The binder covers a mostly helical surface of aminopyrimidine aminohydrolase from Bacillota, where aromatic and aliphatic side chains mingle with charged ones. It is a 63-residue minibinder with two helices joined by a loop.

Target: MKLSKRLYACAQTLWPRYLQHPFVREMAEGTLPVEKFRFYMLQDSIYLRDYMKILAAILLKSDDFEEMRFLCGEMSNTIEETFRTHIPYMKQLGIPEAELRETAAHIDNSAYTQYMLCTAQAGDVLTGLVLLLNCSWSYAYIAEKMAERYAGAVGRESYSAWFSAYLSVSYRQANQALIDRIDGMAGDIREERVRQLCEIFEKCCLFELRFWDAVYAGKNDTERF

Starting design: SEELKKKLERLEEIAAELREIIEEDEKNGSTSLGSARFTASLRFALSFALAQIKQVKKKIKKE

The predicted pose of the binder on its target:
Amino acid sequence: MKLSKRLYACAQTLWPRYLQHPFVREMAEGTLPVEKFRFYMLQDSIYLRDYMKILAAILLKSDDFEEMRFLCGEMSNTIEETFRTHIPYMKQLGIPEAELRETAAHIDNSAYTQYMLCTAQAGDVLTGLVLLLNCSWSYAYIAEKMAERYAGAVGRESYSAWFSAYLSVSYRQANQALIDRIDGMAGDIREERVRQLCEIFEKCCLFELRFWDAVYAGKNDTERF
Amino acid sequence: SEELKKKLERLEEIAAELREIIEEDEKNGSTSLGSARFTASLRFALSFALAQIKQVKKKIKKE
């Protein structure tokens, strides 16, 4: 059985809970307050910077030029997105660069990215790619399932564009290419190694669920203490 | 109220520009997650613009 099928099975106790999460549901219904989506975008910007560092950590583990070419390409494309779209349109839409720089990561955002970074630094390239797969695949899963359930996810509701990003042919092809790379790299690895990778993937799923909780709160949670 | 109408007009211009860029980008296709994130970032911005438009229209009606 392919590693990706084992990873998908690990996710099935957690990914369905994303569909019931109020952030995701209210996006599909078109009822999510814009202020919560704004906080999500700020936290996503912080996640994106850490994602760059995770890619660099994986690159440091690689000894293969084609693998390095793939990783460098992903890093270059991520930075190009930042400068061509993220920064300019965030500013035009009322999120100035100073706010992007000064916004603190929610503790659950930091926990997620620091787990990924630490695990990538301790592991090999395959481990690093498995860490990346959860966020790319889970968003495709959410978009597919919510489009089946809610007309607002595919209609003209404010957040339908969010869902269409992950329903696009290009996104699904890119996600499948990562899956195929992981499966090709895994080959005939031992069952113990497969279980270790499944445990890592499952932790990423749990961190992602906490990330949804964090962005729905719409602010940092330090006021409780 | 004149400030809200100017804000609405600007938001609608930004949303229209984003729709055009997204349509052009979709014609090119992509085989990398980095390029796919570029497409997603455009749609994040569009979603944010449309949500703000809805909010501003509600404020104008309440006045």

Nothing here is measured: structures and outcomes alike are computed predictions. Each variant is built on, and compared with, the incumbent, the best design so far.

## Position 44

Problem: Binder Phe44, in the second helix, rests against target Tyr40, Trp162 and Tyr166. Would binding be better or worse after Phe44 to Lys?

Solution: Far better, by prediction, and this variant becomes the incumbent. The lysine lies along target Tyr40, Met41 and Trp162 and forms a salt bridge with Asp44. A bulky ring probably suits this acidic spot poorly, so its removal may matter as much as the new charge.

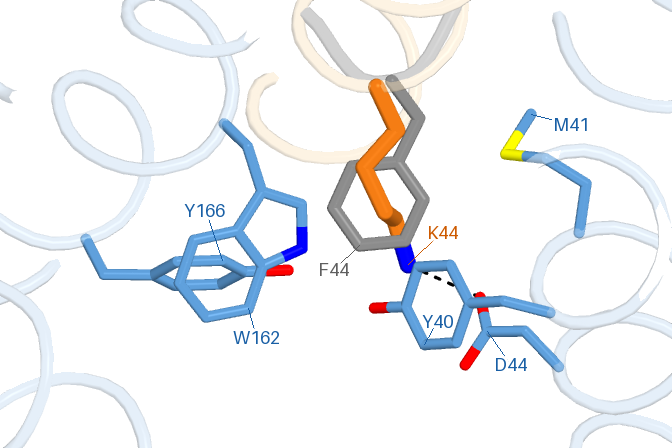
Phe44 to Lys (old side chain gray, new orange) among target Tyr40, Asp44 and Trp162 (blue). Only one of the repeated predictions is pictured each time, with dashes for its possible hydrogen bonds; the text goes by what most predictions agree on, which may be fewer bonds.

## Positions 17 and 18

Problem: In the binder's first helix, Glu17 and Leu18 touch target Tyr89, Glu17 with a hydrogen bond. What is the consequence of Glu17 to Gln with Leu18 to His?

Solution: Reduced predicted binding. His18 still meets Tyr89, but Gln17 leaves it and only grazes target Gln92. The lost hydrogen bond or the more polar residue at 18 could be responsible.

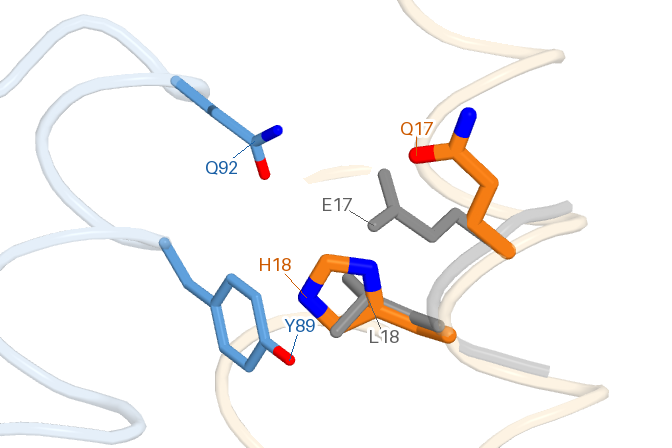
Glu17 to Gln and Leu18 to His beside target Tyr89 and Gln92.

## Positions 21 and 45

Problem: Binder Ile21 brushes target Tyr89, while Ala45 scarcely reaches target Met41, Tyr89 and Leu93. What's the verdict on Ile21 to Lys with Ala45 to Leu?

Solution: Favourable: predicted binding improves, and both edits join the incumbent. Lys21 settles against Tyr89, and Leu45 nestles among target Met41, Thr85, Tyr89 and Leu93. Longer side chains plausibly fill spare room, though neither edit can take sole credit.

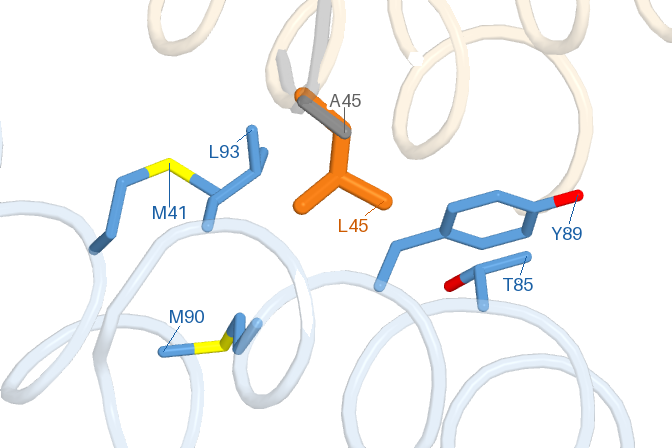
Ala45 to Leu among target Met41, Thr85, Tyr89 and Leu93.

## Positions 44 and 45

Problem: Binder Lys44 pairs with target Asp44, and Leu45 contacts target Met41, Thr85, Tyr89 and Leu93. Would I regret ordering Lys44 to Gly with Leu45 to Ile?

Solution: Not really; modelled binding is similar, and the incumbent stays. Gly44 gives up the salt bridge, and Ile45 trades target Leu93 for His86. Unless isoleucine compensates, the earlier gain at 44 may owe much to removing phenylalanine.

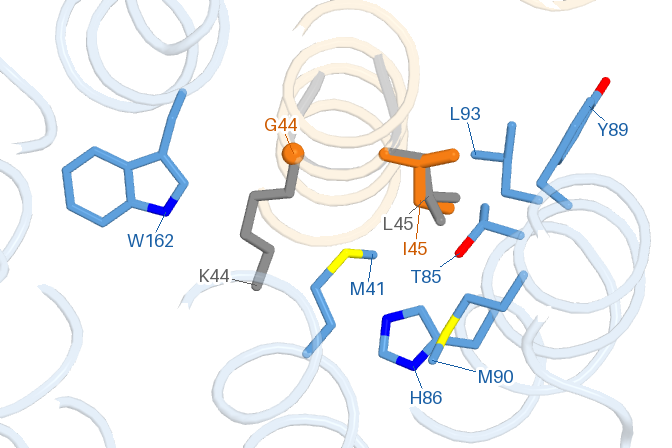
Lys44 to Gly and Leu45 to Ile near target Met41, His86 and Trp162.

## Positions 43 and 45

Problem: Binder Arg43 touches target Ala161 and Ala165 and hydrogen-bonds to Ser164; binder Leu45 sits by target Thr85 and Leu93. Does Arg43 to Leu with Leu45 to Lys strengthen binding?

Solution: No, it should stay about the same. Leu43 keeps the alanines but loses Ser164. Lys45 retains much of the packing and hydrogen-bonds to target Thr85 and His86, its long stem perhaps standing in for leucine.

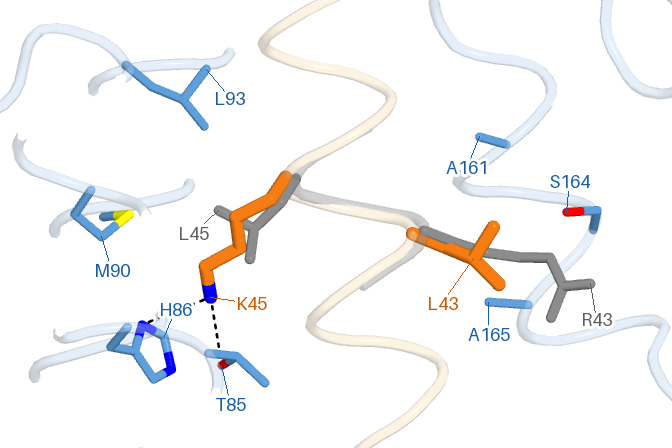
Arg43 to Leu and Leu45 to Lys near target Thr85, His86 and Ser164.

## Position 38

Problem: Binder Phe38 lies across target Glu80, Glu81, Arg84 and Thr85. Is binding increased, decreased or unchanged by Phe38 to Met?

Solution: Essentially unchanged, as computed. Methionine covers the same residues except Thr85, suggesting that this polar patch does not require a ring.

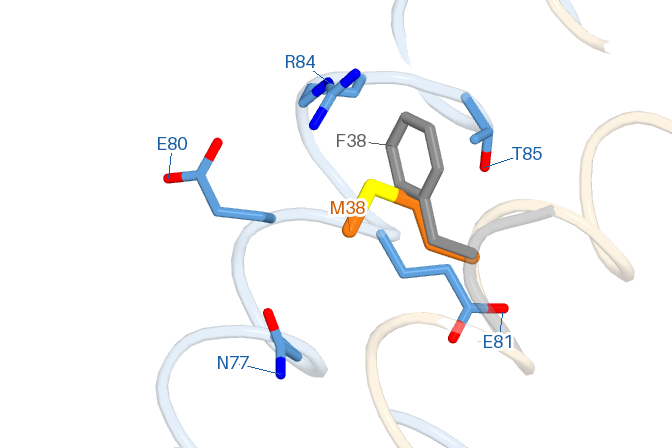
Phe38 to Met against target Glu80, Glu81, Arg84 and Thr85.

## Positions 17 and 52

Problem: Binder Glu17 hydrogen-bonds to target Tyr89, and Gln52 to the backbone of target Leu93. Would binding be better or worse after Glu17 to His with Gln52 to Met?

Solution: Neither; it is expected to be similar. His17 preserves the bond to Tyr89, while Met52 leans on Leu93, possibly offsetting the lost backbone bond.

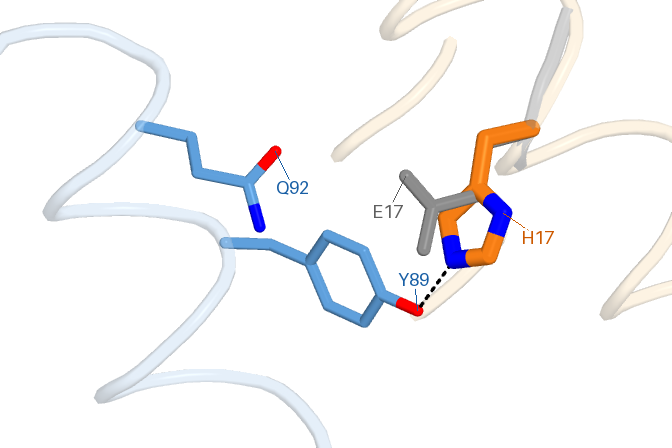
Glu17 to His beside target Tyr89 and Gln92.

## Positions 44 and 48

Problem: Binder Lys44 pairs with target Asp44, and Phe48 sits among target Val34, Phe37, Arg38, Leu93 and Ile95. What follows from Lys44 to Arg with Phe48 to Ile?

Solution: Reduced binding is predicted. Arg44 keeps Asp44 and adds polar links to target Glu81 and Tyr166, but Ile48 no longer reaches Leu93 or Ile95. An underfilled hydrophobic pocket is a plausible cause, although arginine's bulk could also contribute.

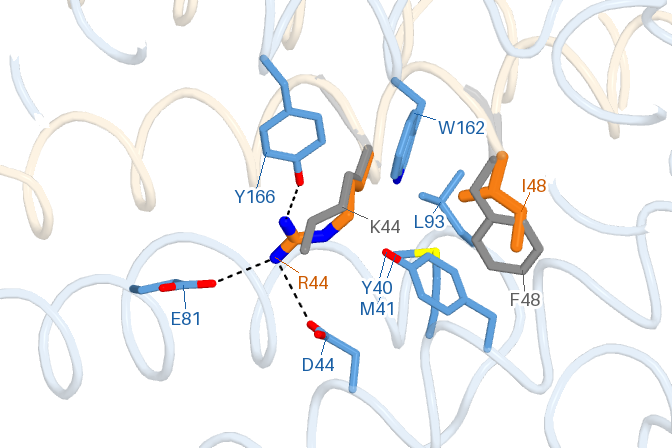
Lys44 to Arg and Phe48 to Ile near target Asp44, Glu81, Leu93 and Tyr166.

## Positions 45 and 49

Problem: Binder Leu45 and Ala49 both meet target Leu93, with Leu45 also reaching target Met41, Thr85 and Tyr89. What's the verdict on Leu45 to Pro with Ala49 to Leu?

Solution: Unfavourable, with far weaker predicted binding. Pro45 keeps only Tyr89, while Leu49 stays on Leu93. Proline lacks the backbone hydrogen a helix relies on, so distortion and lost packing are likely, though crowding by Leu49 cannot be excluded.

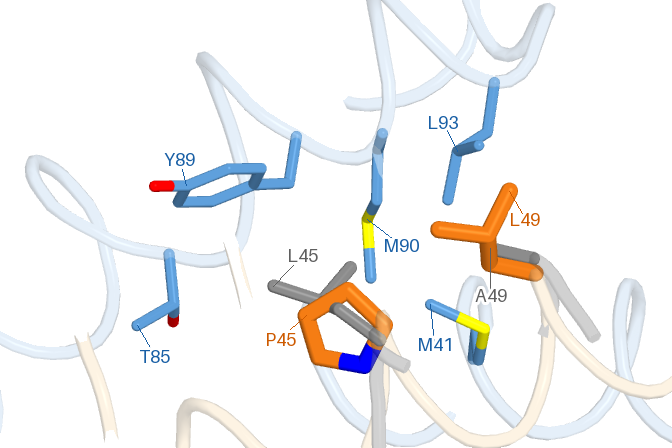
Leu45 to Pro and Ala49 to Leu near target Met41, Tyr89 and Leu93.

## Positions 18 and 37

Problem: Binder Leu18 touches target Tyr89; binder Arg37 hydrogen-bonds to target Tyr51 and Thr78 and pairs with Glu81. Would I regret ordering Leu18 to Phe with Arg37 to Ala?

Solution: Probably; modelled binding gets worse. Phe18 keeps Tyr89 and adds target Leu93, but Ala37 hardly reaches Glu81. Losing the arginine's polar network seems the likelier cause, though the edits are not tested separately.

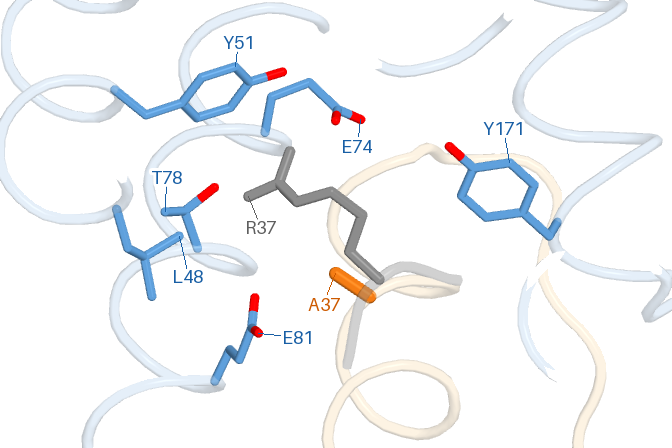
Arg37 to Ala near target Tyr51, Thr78 and Glu81.

## Positions 31 and 35

Problem: Thr31, in the binder's loop, skims target Gln173 and Ala174, and binder Ser35 grazes target Asn77. Does Thr31 to Ile with Ser35 to His strengthen binding?

Solution: No, predicted binding stays about level. Ile31 rests on Gln173 and His35 makes only glancing contact with Asn77, so both positions appear peripheral.

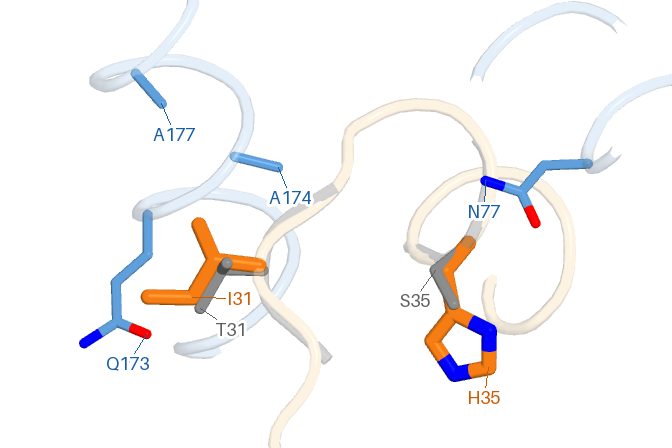
Thr31 to Ile and Ser35 to His near target Asn77, Gln173 and Ala174.

## Positions 47 and 50

Problem: Binder Ser47 hydrogen-bonds to the target backbone at Ser158 and Trp162, and binder Leu50 touches Ser158 with a backbone hydrogen bond. Is binding increased, decreased or unchanged by Ser47 to Ala with Leu50 to Asn?

Solution: About unchanged, by prediction. Those bonds disappear, but Ala47 fits against target Phe37, Tyr159, Ala161 and Trp162, and Asn50 stays on Ser158. A close fit may be enough here.

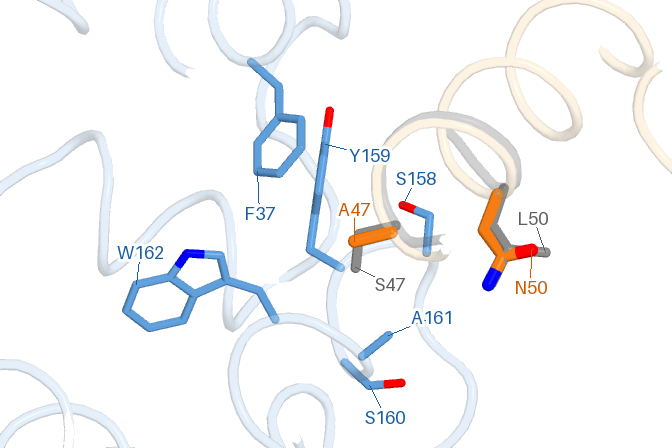
Ser47 to Ala and Leu50 to Asn near target Phe37, Ser158 and Trp162.

## Position 10

Problem: Arg10, in the binder's first helix, just brushes target Gln92. Would binding be better or worse after Arg10 to His?

Solution: Neither; the prediction is similar. Histidine gains a hydrogen bond to the backbone of Gln92, which at the rim may merely replace a bond to water.

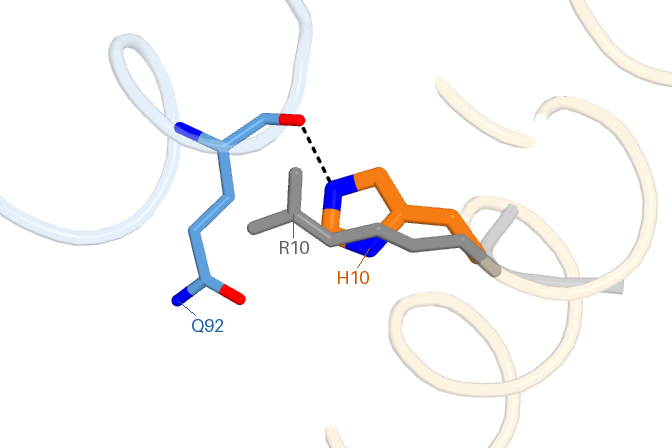
Arg10 to His beside target Gln92.

## Position 14

Problem: Binder Ile14 leans on target Gln92 and Leu93. What does Ile14 to Val mean for binding?

Solution: Essentially unaltered binding is expected. Valine reaches the same residues, so isoleucine's extra carbon seems dispensable.

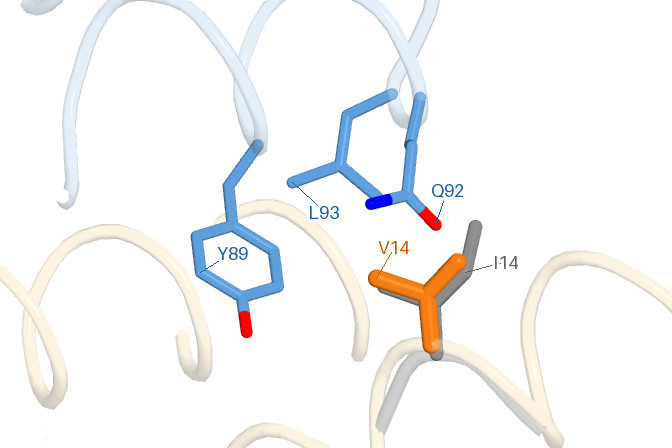
Ile14 to Val beside target Tyr89, Gln92 and Leu93.

## Position 47

Problem: Binder Ser47 tucks against target Phe37 and Tyr159 while bonding to the nearby target backbone. What's the verdict on Ser47 to Ala alone?

Solution: Neutral; computed binding hardly moves. Alanine keeps the aromatic neighbours without the hydrogen bonds, suggesting that the hydroxyl adds little overall.

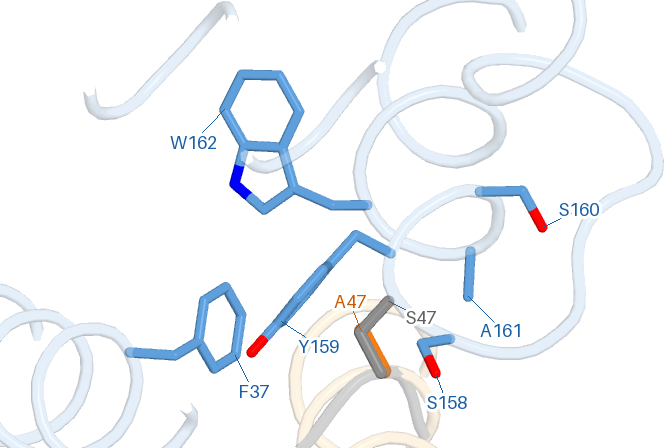
Ser47 to Ala among target Phe37, Ser158, Tyr159 and Trp162.

## Position 40

Problem: Binder Ala40 sits against target Tyr166. Would I regret ordering Ala40 to Phe?

Solution: Probably; predicted binding weakens. The binder takes a different pose, with Phe40 against target Met41, Ser45, His86 and Met90. Binder Arg37 gives up target Thr78 and Glu81 for Tyr139 and Glu208. The ring presumably cannot fit where alanine does.

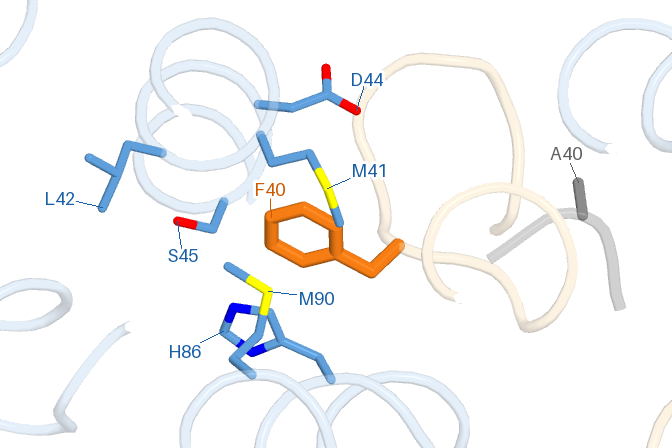
Ala40 to Phe, with the old binder laid onto the new pose, near target Met41, Ser45, His86 and Met90.

## What this target wants

The best design carries Phe44 to Lys, Ile21 to Lys and Ala45 to Leu. It is predicted to bind far better than the start, with a confidently modelled interface.

Final design: SEELKKKLERLEEIAAELREKIEEDEKNGSTSLGSARFTASLRKLLSFALAQIKQVKKKIKKE

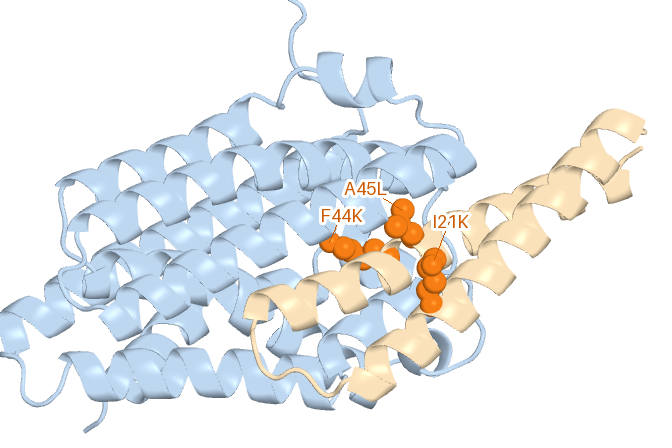
The final complex, target pale blue and binder pale orange, with side chains that differ from the start as orange spheres.

The binder's second helix carries most of the interface. The predictions favour lysine over phenylalanine at binder position 44, beside target Asp44, although the glycine variant suggests the salt bridge is optional. At 45 they favour a substantial side chain: leucine, with isoleucine and lysine tolerated. Paired edits also support keeping binder Arg37 by target Glu81 and binder Phe48 in its hydrophobic pocket. Position 40 does better small, and either serine or alanine serves at 47.

On the first helix, the favoured arrangement surrounds target Tyr89 with a hydrogen-bonding glutamate or histidine at binder position 17, leucine at 18 and lysine at 21, all inferred from paired edits. Binder positions 10, 14, 31, 35, 38, 43, 50 and 52 accept the replacements tried, without clear gain.

The predictions argue against phenylalanine at 40 or 44 and, with less certainty about the individual edits, against proline at 45 or shorter side chains at 37 and 48.